Scientist: The target is a flavodoxin from Candidatus Methanomethylicaceae: MMDMKPLVVYYSRTGNTRMVAEKIASLLGCELAEIVDLKNRKGLFGFLGAGYSSYTRKLTQIKAPDQDPSAYDLIVVGTPIWAGNITPAVRTYLTKIVPEVAQEKKYALFYTSYSSEQPKAVKDFCTLIKGDPVAKLSVLHKDVKSGKFDPQVQAFVEALRSSEKEKSS

The starting minibinder is: MTRDEVIEKIKEIVEELDENSGLPKAITRRLKRAQRRGTLRSEPEEFDKDELEDIYMFLKIHLDLGRQ

The two are predicted to dock like this:
């Protein structure tokens, strides 16, 4: 159990990111909150539109989670990577829902993708939170499908717990 | 542009796609199949004009990249 009050917030289209988010929230013993993208992301056209929107840093219409982010010390944000970037749903959440001035609020990032290196997505995330995440986790789609991501999540959660000592200083 | 004009531009781009386009081969095949089956018409009905413009722009960027 952490002294910081974490919230895991994620967007998932096909369930890969949800599976990782569920494991993280279980290990942290915290609430899990889904961002719902209200634009149609289904099928071939949904895929094409999603790629363009992520690539060009567009926002979208979302149903934000019921949880108020101001009530939490650590926001653990999860997203799939589309066209090399974070999704419009996550970008919208960070831009419109989370307060820009997050006194004592910390962020962490996890993402699911076909490759582990996502420098554009990480850079954009850092810009949106006006800082650096306390920990990052990359999980390949193949490792989600095979269920071979437990050690990565355990290391990520340990890194989050270590960041509590930095909070007190 | 009107919604119908955007749909027609999408259809025109799909006709021009080939193995040299910047899209993944599997995506190009799915688009060509959808065009042959007429489902490009039915899929646009589920999307608003702004969403269709995004799709058009994504396809155009990849077609243009394949021509460079």
């Amino acid at each position: 159990m952490m002294d910081m009050k974490p919230l895991v917030v994620y967007y998932s289209r096909t369930g890969n990111t949800r599976m990782v988010a569920e494991k993280i929230a279980s290990l942290l013993g915290c609430e899990l909150a889904e961002i719902v993208d209200l634009k149609n992301r289904k099928g071939l056209f949904g895929f094409l539109g999603a790629g363009y929107s992520s690539y060009t840093r567009k926002l979208t219409q979302i149903k934000a989670p019921d949880q108020d982010p101001s009530a939490y010390d650590l926001i653990v944000v999860g997203t799939p990577i589309w066209a090399g970037n974070i999704t419009p749903a996550v970008r919208t959440y960070l831009t419109k829902i989370v307060p820009e001035v997050a006194q004592e609020k910390k962020y962490a990032l996890f993402y699911t993708s076909y490759s582990s290196e996502q420098p554009k997505a990480v850079k954009d995330f850092c810009t949106l939170i006006k800082g650096d995440p306390v920990a990052k986790l990359s999980v390949l789609h193949k490792d989600v499908k095979s269920g071979k991501f437990d050690p990565q999540v355990q290391a990520f959660v340990e890194a989050l717990r270590s960041s509590e000592k930095e909070k007190s200083s | 542009m009107t919604r119908d004009e955007v749909i027609e531009k999408i259809k025109e781009i799909v006709e021009e796609l080939d193995e040299n386009s910047g899209l993944p081969k599997a995506i190009t095949r799915r688009l060509k199949r959808a065009q042959r089956r007429g489902t490009l018409r039915s899929e646009p009905e589920e999307f608003d004009k702004d969403e269709l413009e995004d799709i058009y722009m994504f396809l155009k960027i990849h077609l243009d990249l394949g021509r460079q």

How does it sit on the target?

Colleague: It has no reliably predicted position. All the structures and outcomes here are computed, and none has been checked by experiment.

Scientist: The first candidate is F58A+H62F, in binder helix 4, with no earlier contacts to go on. Is that a predicted gain, loss or neutral for binding?

Colleague: A gain, and it becomes the running best. The binder settles with Ala58 and Phe62 against target Leu48. Less bulk at 58 may let the helix approach while phenylalanine adds nonpolar surface, but neither mutation can take the credit alone.

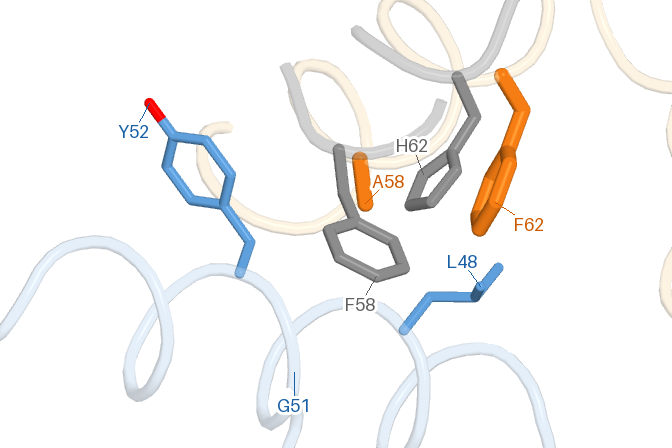
F58A+H62F near target Leu48, Gly51 and Tyr52, with old side chains gray, new ones orange and target residues blue. Only one of the repeated predictions is pictured each time, with dashes for its possible hydrogen bonds; the discussion ignores those that don't recur across predictions.

Scientist: What verdict would you give A34G+P44K+E51D+I55Y? Binder Ala34 has no steady contact, Pro44 and Ile55 touch target Phe45, and Glu51 lies against target Lys39 and Asn40, hydrogen-bonding to the latter's backbone.

Colleague: Very unfavourable; predicted binding falls sharply. No dependable pose remains. A charge and a bulky ring may both fit poorly around target Phe45, though four mutations blur the cause.

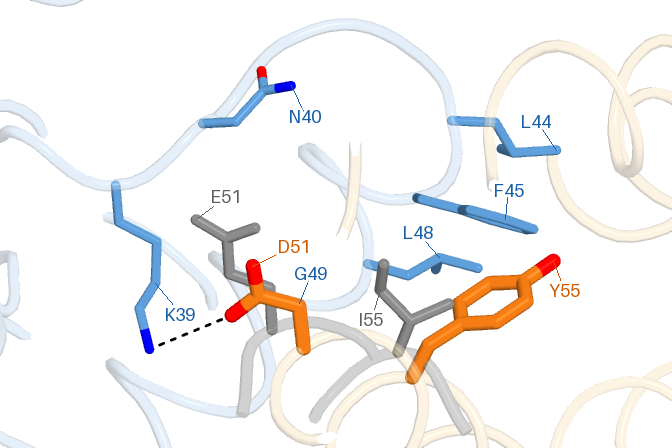
E51D+I55Y near target Lys39, Asn40 and Phe45.

Scientist: Does L31T+L40F+D48S+I61V make a stronger partner than the running best? Binder Leu31 meets target Leu44, and Ile61 meets target Tyr52. Binder Leu40 grazes target Gly43 and Leu44, as Asp48 does target Lys39.

Colleague: No, a weaker one is predicted. Its placement becomes uncertain, possibly because the smaller threonine and valine cover less of the target's nonpolar surface.

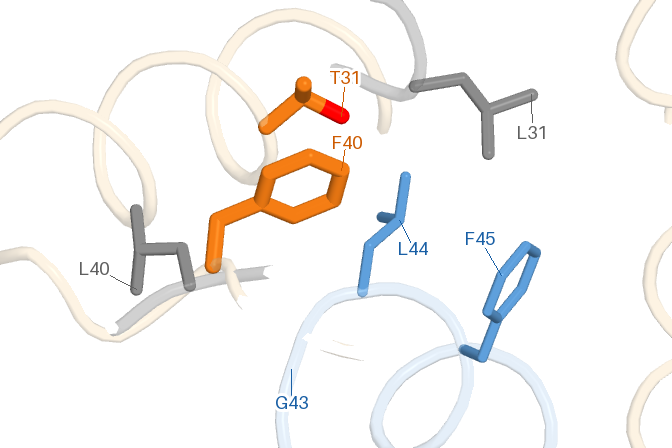
L31T+L40F near target Gly43, Leu44 and Phe45.

Scientist: Does A58G, which removes the binder methyl touching target Leu48, weaken or strengthen the grip?

Colleague: It weakens the predicted grip, and the pose is no longer well defined. That methyl probably supplies useful packing, and glycine's flexibility may also loosen helix 4.

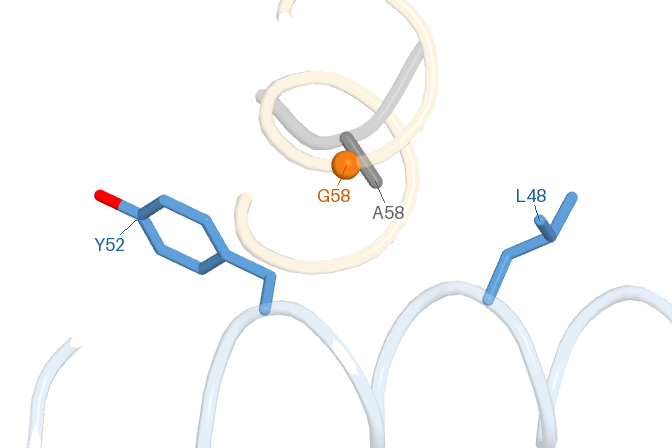
A58G near target Leu48 and Tyr52.

Scientist: P44L replaces the proline in binder helix 3 that rests on target Phe45. Gain, loss or neutral?

Colleague: A large predicted gain, and it is carried forward. Binder Leu44 keeps that contact, Leu40 and Glu43 join it on the ring, and Ile27 reaches target Leu44. Binder Ile10 and Val14 leave target Phe45, and Ser42 loses its hydrogen bond to that residue's backbone. Leucine may allow a more regular helix and a snugger pocket for the ring.

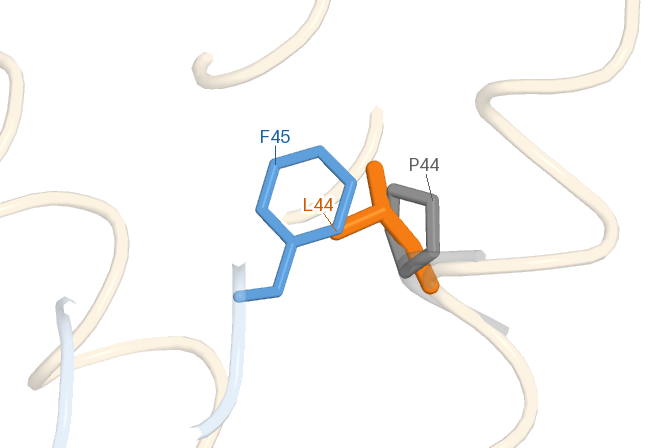
P44L beside target Phe45.

Scientist: What is your verdict on L23K+E51K? Binder Leu23, in a loop, brushes target Leu48, while Glu51 holds target Lys39 and Asn40.

Colleague: Strongly unfavourable for predicted binding, with no settled pose. Reversing the charge beside target Lys39 could cause repulsion, although the other new lysine may contribute.

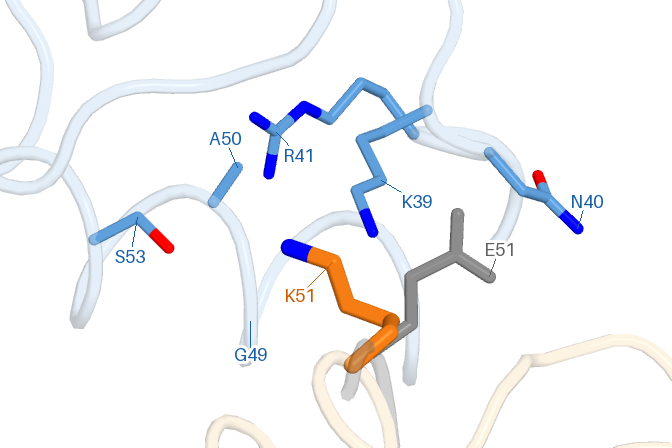
E51K near target Lys39, Asn40 and Arg41.

Scientist: Could you check whether R30Q gives a stronger partner? Arg30, in binder helix 2, leans on target Leu44.

Colleague: No, an equivalent one is predicted, so Arg30 stays. Glutamine touches the same leucine, suggesting that this contact uses the side chain's carbons and needs no charge.

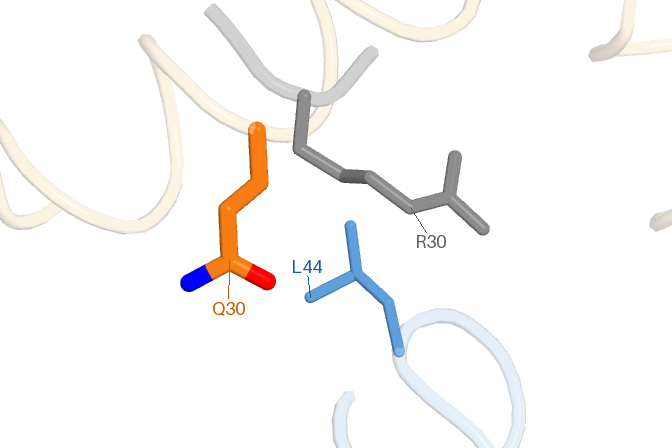
R30Q beside target Leu44.

Scientist: How does I27L+E43Q+F47L+E51S affect the grip? Binder Ile27 touches target Leu44, and Glu43 touches target Phe45. Binder Phe47, in a loop, spans target Asn40, Phe45 and Gly46, while Glu51 meets target Lys39 and Asn40.

Colleague: It greatly weakens the modelled grip, leaving no trustworthy placement. Losing both the aromatic ring and the reach of binder Glu51 may release the target loop around Asn40.

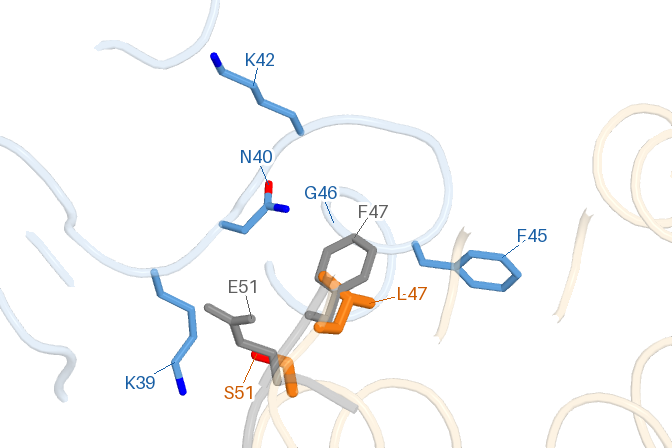
F47L+E51S near target Lys39, Asn40, Phe45 and Gly46.

Scientist: How would you label L23A+I27Y+R30L+E51D? Binder Leu23 skims target Leu48, Ile27 and Arg30 touch target Leu44, and Glu51 bonds to the backbone of target Asn40.

Colleague: A predicted loss. Binder Ala23 has no steady contact, Leu30 keeps target Leu44, and Tyr27 hydrogen-bonds to that leucine's backbone while touching it and target Leu48. Binder Asp51 forms a salt bridge with target Lys39 but loses Asn40. Among other shifts in helix 4, Asp50 loses its bridge to that lysine and Ile61 leaves target Tyr52. Aspartate may be too short to reach the target backbone.

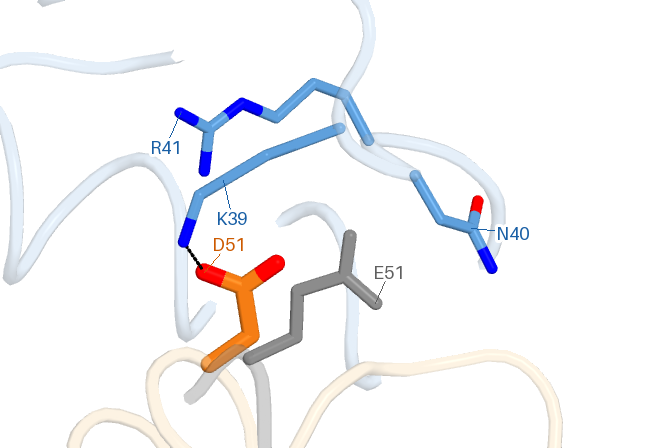
E51D near target Lys39, Asn40 and Arg41.

Scientist: What verdict does E46S+E51Q+D54S+I55Y get? Binder Glu46, through its backbone, and Glu51 both hydrogen-bond to target Asn40, and Ile55 touches target Phe45. Binder Asp54 lies against target Gly49 and Tyr52, hydrogen-bonds to Ser53 and pairs with Lys58.

Colleague: Very unfavourable; expected binding drops steeply, and the pose is unresolved. Removing acids near the target's lysines plausibly costs attraction, and tyrosine may crowd target Phe45.

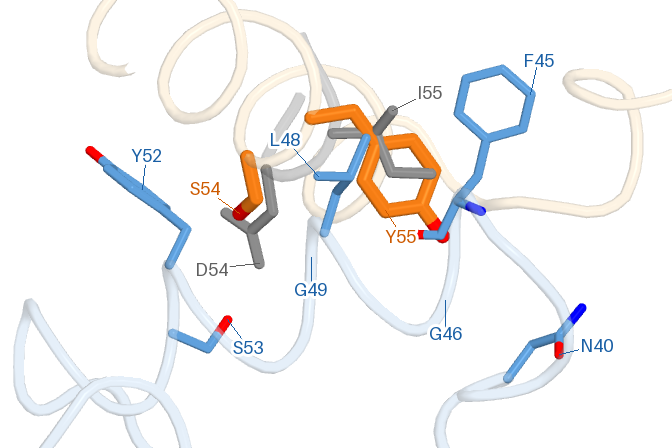
D54S+I55Y near target Phe45, Gly49, Tyr52 and Ser53.

Scientist: Is E51S+I55L a stronger partner? It changes binder Glu51, at target Lys39 and Asn40, and Ile55, at target Phe45.

Colleague: No, a much weaker one by prediction. Binder Ser51 only grazes target Lys39 and Gly49, with no bond to Asn40. Binder Leu55 touches target Phe45 and Leu48, but Leu59 of the binder loses that leucine and Asp54 loses its bond to target Ser53. Serine seems too short to anchor helix 4, though the leucine could also shift it.

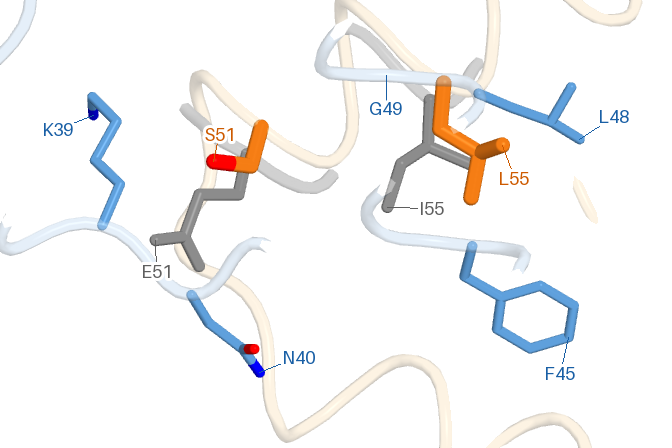
E51S+I55L near target Lys39, Asn40, Phe45 and Leu48.

Scientist: Does F47W weaken or strengthen the grip? It enlarges the binder ring lying across target Asn40, Phe45 and Gly46.

Colleague: It weakens the predicted grip greatly. Tryptophan keeps those contacts, and binder Ile27 reaches the target's own Phe47. However, binder Glu43 leaves target Phe45, Glu46 loses its bond to target Asn40, and Asp48 loses its salt bridge with target Lys39. The larger ring probably displaces its neighbours.

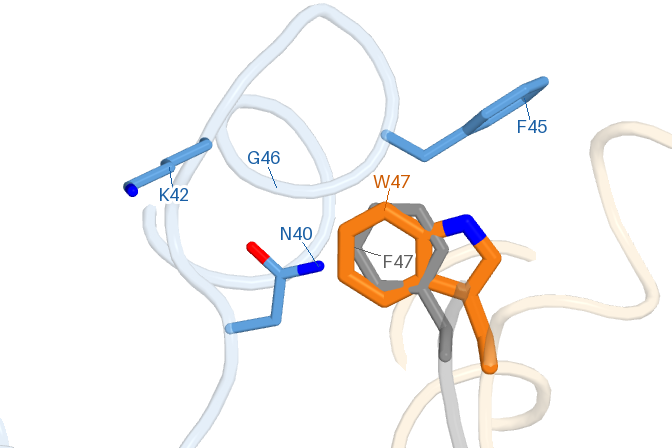
F47W near target Asn40, Phe45 and Gly46.

Scientist: Gain, loss or neutral for L44M+F47K+I55L+L59Y? Binder Leu44, Phe47 and Ile55 surround target Phe45, and Leu59 meets target Leu48.

Colleague: A large predicted loss, with no clear binding pose. A charged lysine in the nonpolar pocket is a plausible cause, but it isn't isolated.

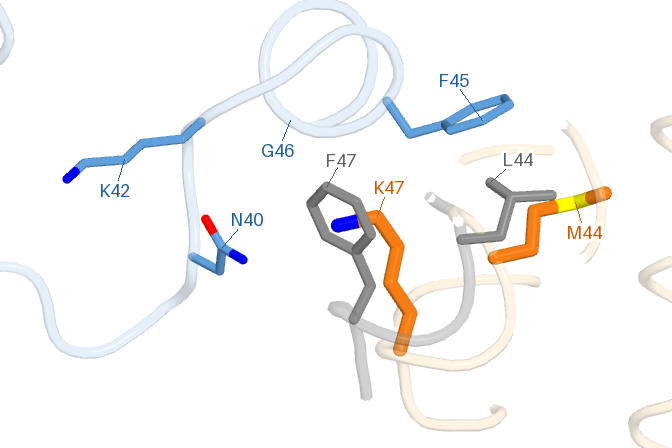
L44M+F47K near target Asn40, Lys42 and Phe45.

Scientist: How do you judge L40V+E43Y+E51D+I61L? Binder Leu40 and Glu43 contact target Phe45, Glu51 contacts target Lys39 and Asn40, and Ile61 contacts target Tyr52.

Colleague: Unfavourable; computed binding goes down. Binder Val40 and Tyr43 stay on target Phe45, but Leu61 has no steady partner. Binder Asp51 again bridges to target Lys39 in place of binder Asp50 and misses target Asn40. Binder Asp54 gains packing against target Lys58 but loses its bond to Ser53. The repeat suggests that length matters at binder position 51, as well as charge.

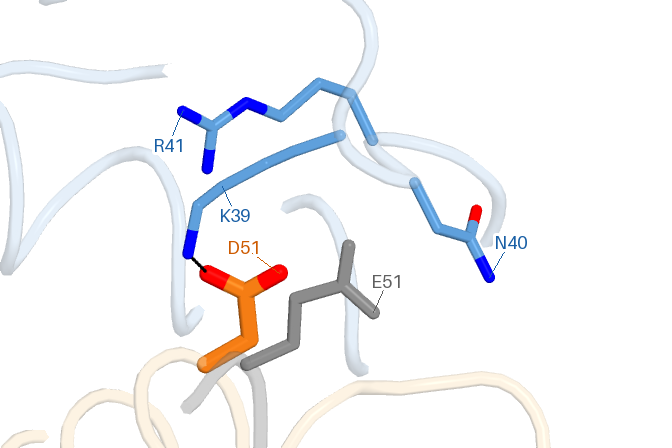
E51D beside target Lys39, Asn40 and Arg41.

Scientist: Would E43R+A58T make a stronger partner? Binder Glu43 sits against target Phe45, and Ala58 against target Leu48.

Colleague: No, a far weaker one is predicted, and it can't be placed reliably. Branched threonine may be too bulky there and favours helices less than alanine, though this pair alone can't assign blame.

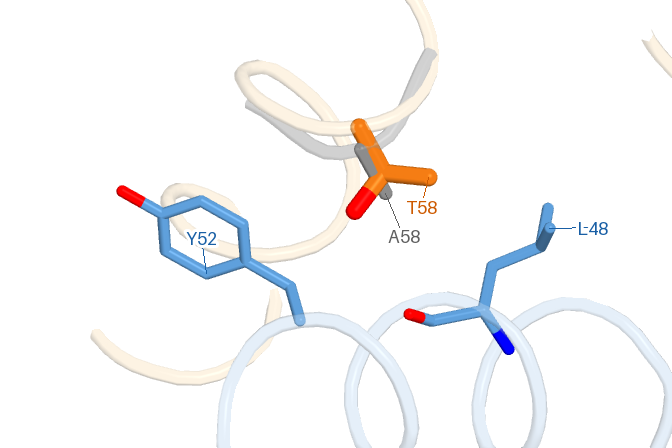
A58T laid onto the earlier design's pose, near target Leu48 and Tyr52.

Scientist: What does I13V+L31I+L40I+E43R do to the grip? Ile13, in binder helix 1, has no steady contact. Binder Leu31 touches target Leu44 and Phe45, and binder Leu40 and Glu43 touch the same ring.

Colleague: It strengthens the predicted grip and becomes the running best. Binder Val13 still makes no steady contact, Ile31 keeps only target Leu44, and Ile40 and Arg43 keep target Phe45. These contacts don't explain the gain. Arginine is tolerated here, which makes threonine the likelier problem in the previous candidate.

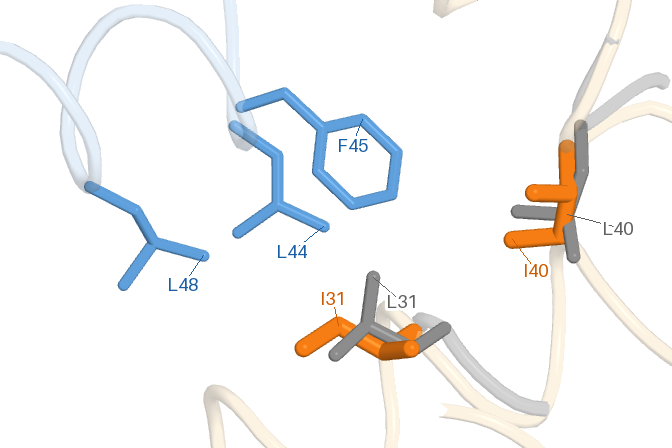
L31I+L40I near target Leu44, Phe45 and Leu48.

Scientist: And the label for R33E? Arg33, in binder helix 2, has no lasting contact with the target.

Colleague: Neutral for predicted binding, so it isn't kept. Glutamate finds no steady partner either. Binder Asp50 loses its salt bridge with target Lys39, suggesting that this bridge is dispensable.

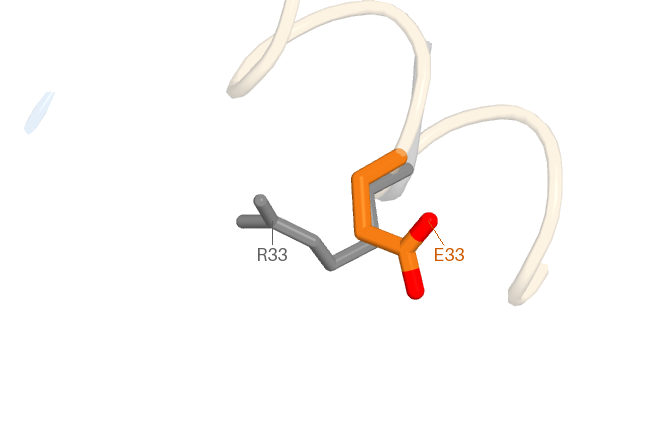
R33E, with no target residue close enough to be drawn.

Scientist: Which design is best overall?

Colleague: The one carrying I13V+L31I+L40I+E43R+P44L+F58A+H62F. It has a confidently modelled interface and is predicted to bind far better than the start. Its sequence is: MTRDEVIEKIKEVVEELDENSGLPKAITRRIKRAQRRGTIRSRLEEFDKDELEDIYMALKIFLDLGRQ

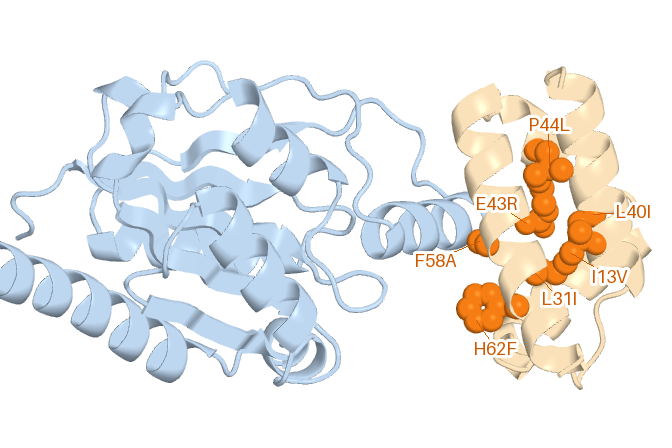
The whole final complex, with the target pale blue, the binder pale orange and side chains that differ from the start as orange spheres.

Scientist: So what does this target want from a binder?

Colleague: The predictions favour closely fitted nonpolar cover for its helical patch. Binder Ile40, Leu44, Phe47 and Ile55, together with Arg43, surround target Phe45. Binder Ile27, Arg30 and Ile31 cover target Leu44, Ala58 and Leu59 meet target Leu48, and Met57 and Ile61 meet target Tyr52. Single mutations give the firmest preferences on the binder: leucine over proline at 44, phenylalanine over tryptophan at 47, and alanine over glycine at 58.

Beside that patch, they favour acids. Binder Asp48 and Asp50 pair with target Lys39, Asp54 engages target Ser53 and Lys58, and binder Glu51 reaches the backbone of target Asn40. Every candidate replacing Glu51 fares worse, though always alongside other mutations. With that same caveat, the predictions argue against shortening, neutralising or reversing that acid, putting lysine in the pocket for target Phe45, or adding bulk at binder positions 55 and 58.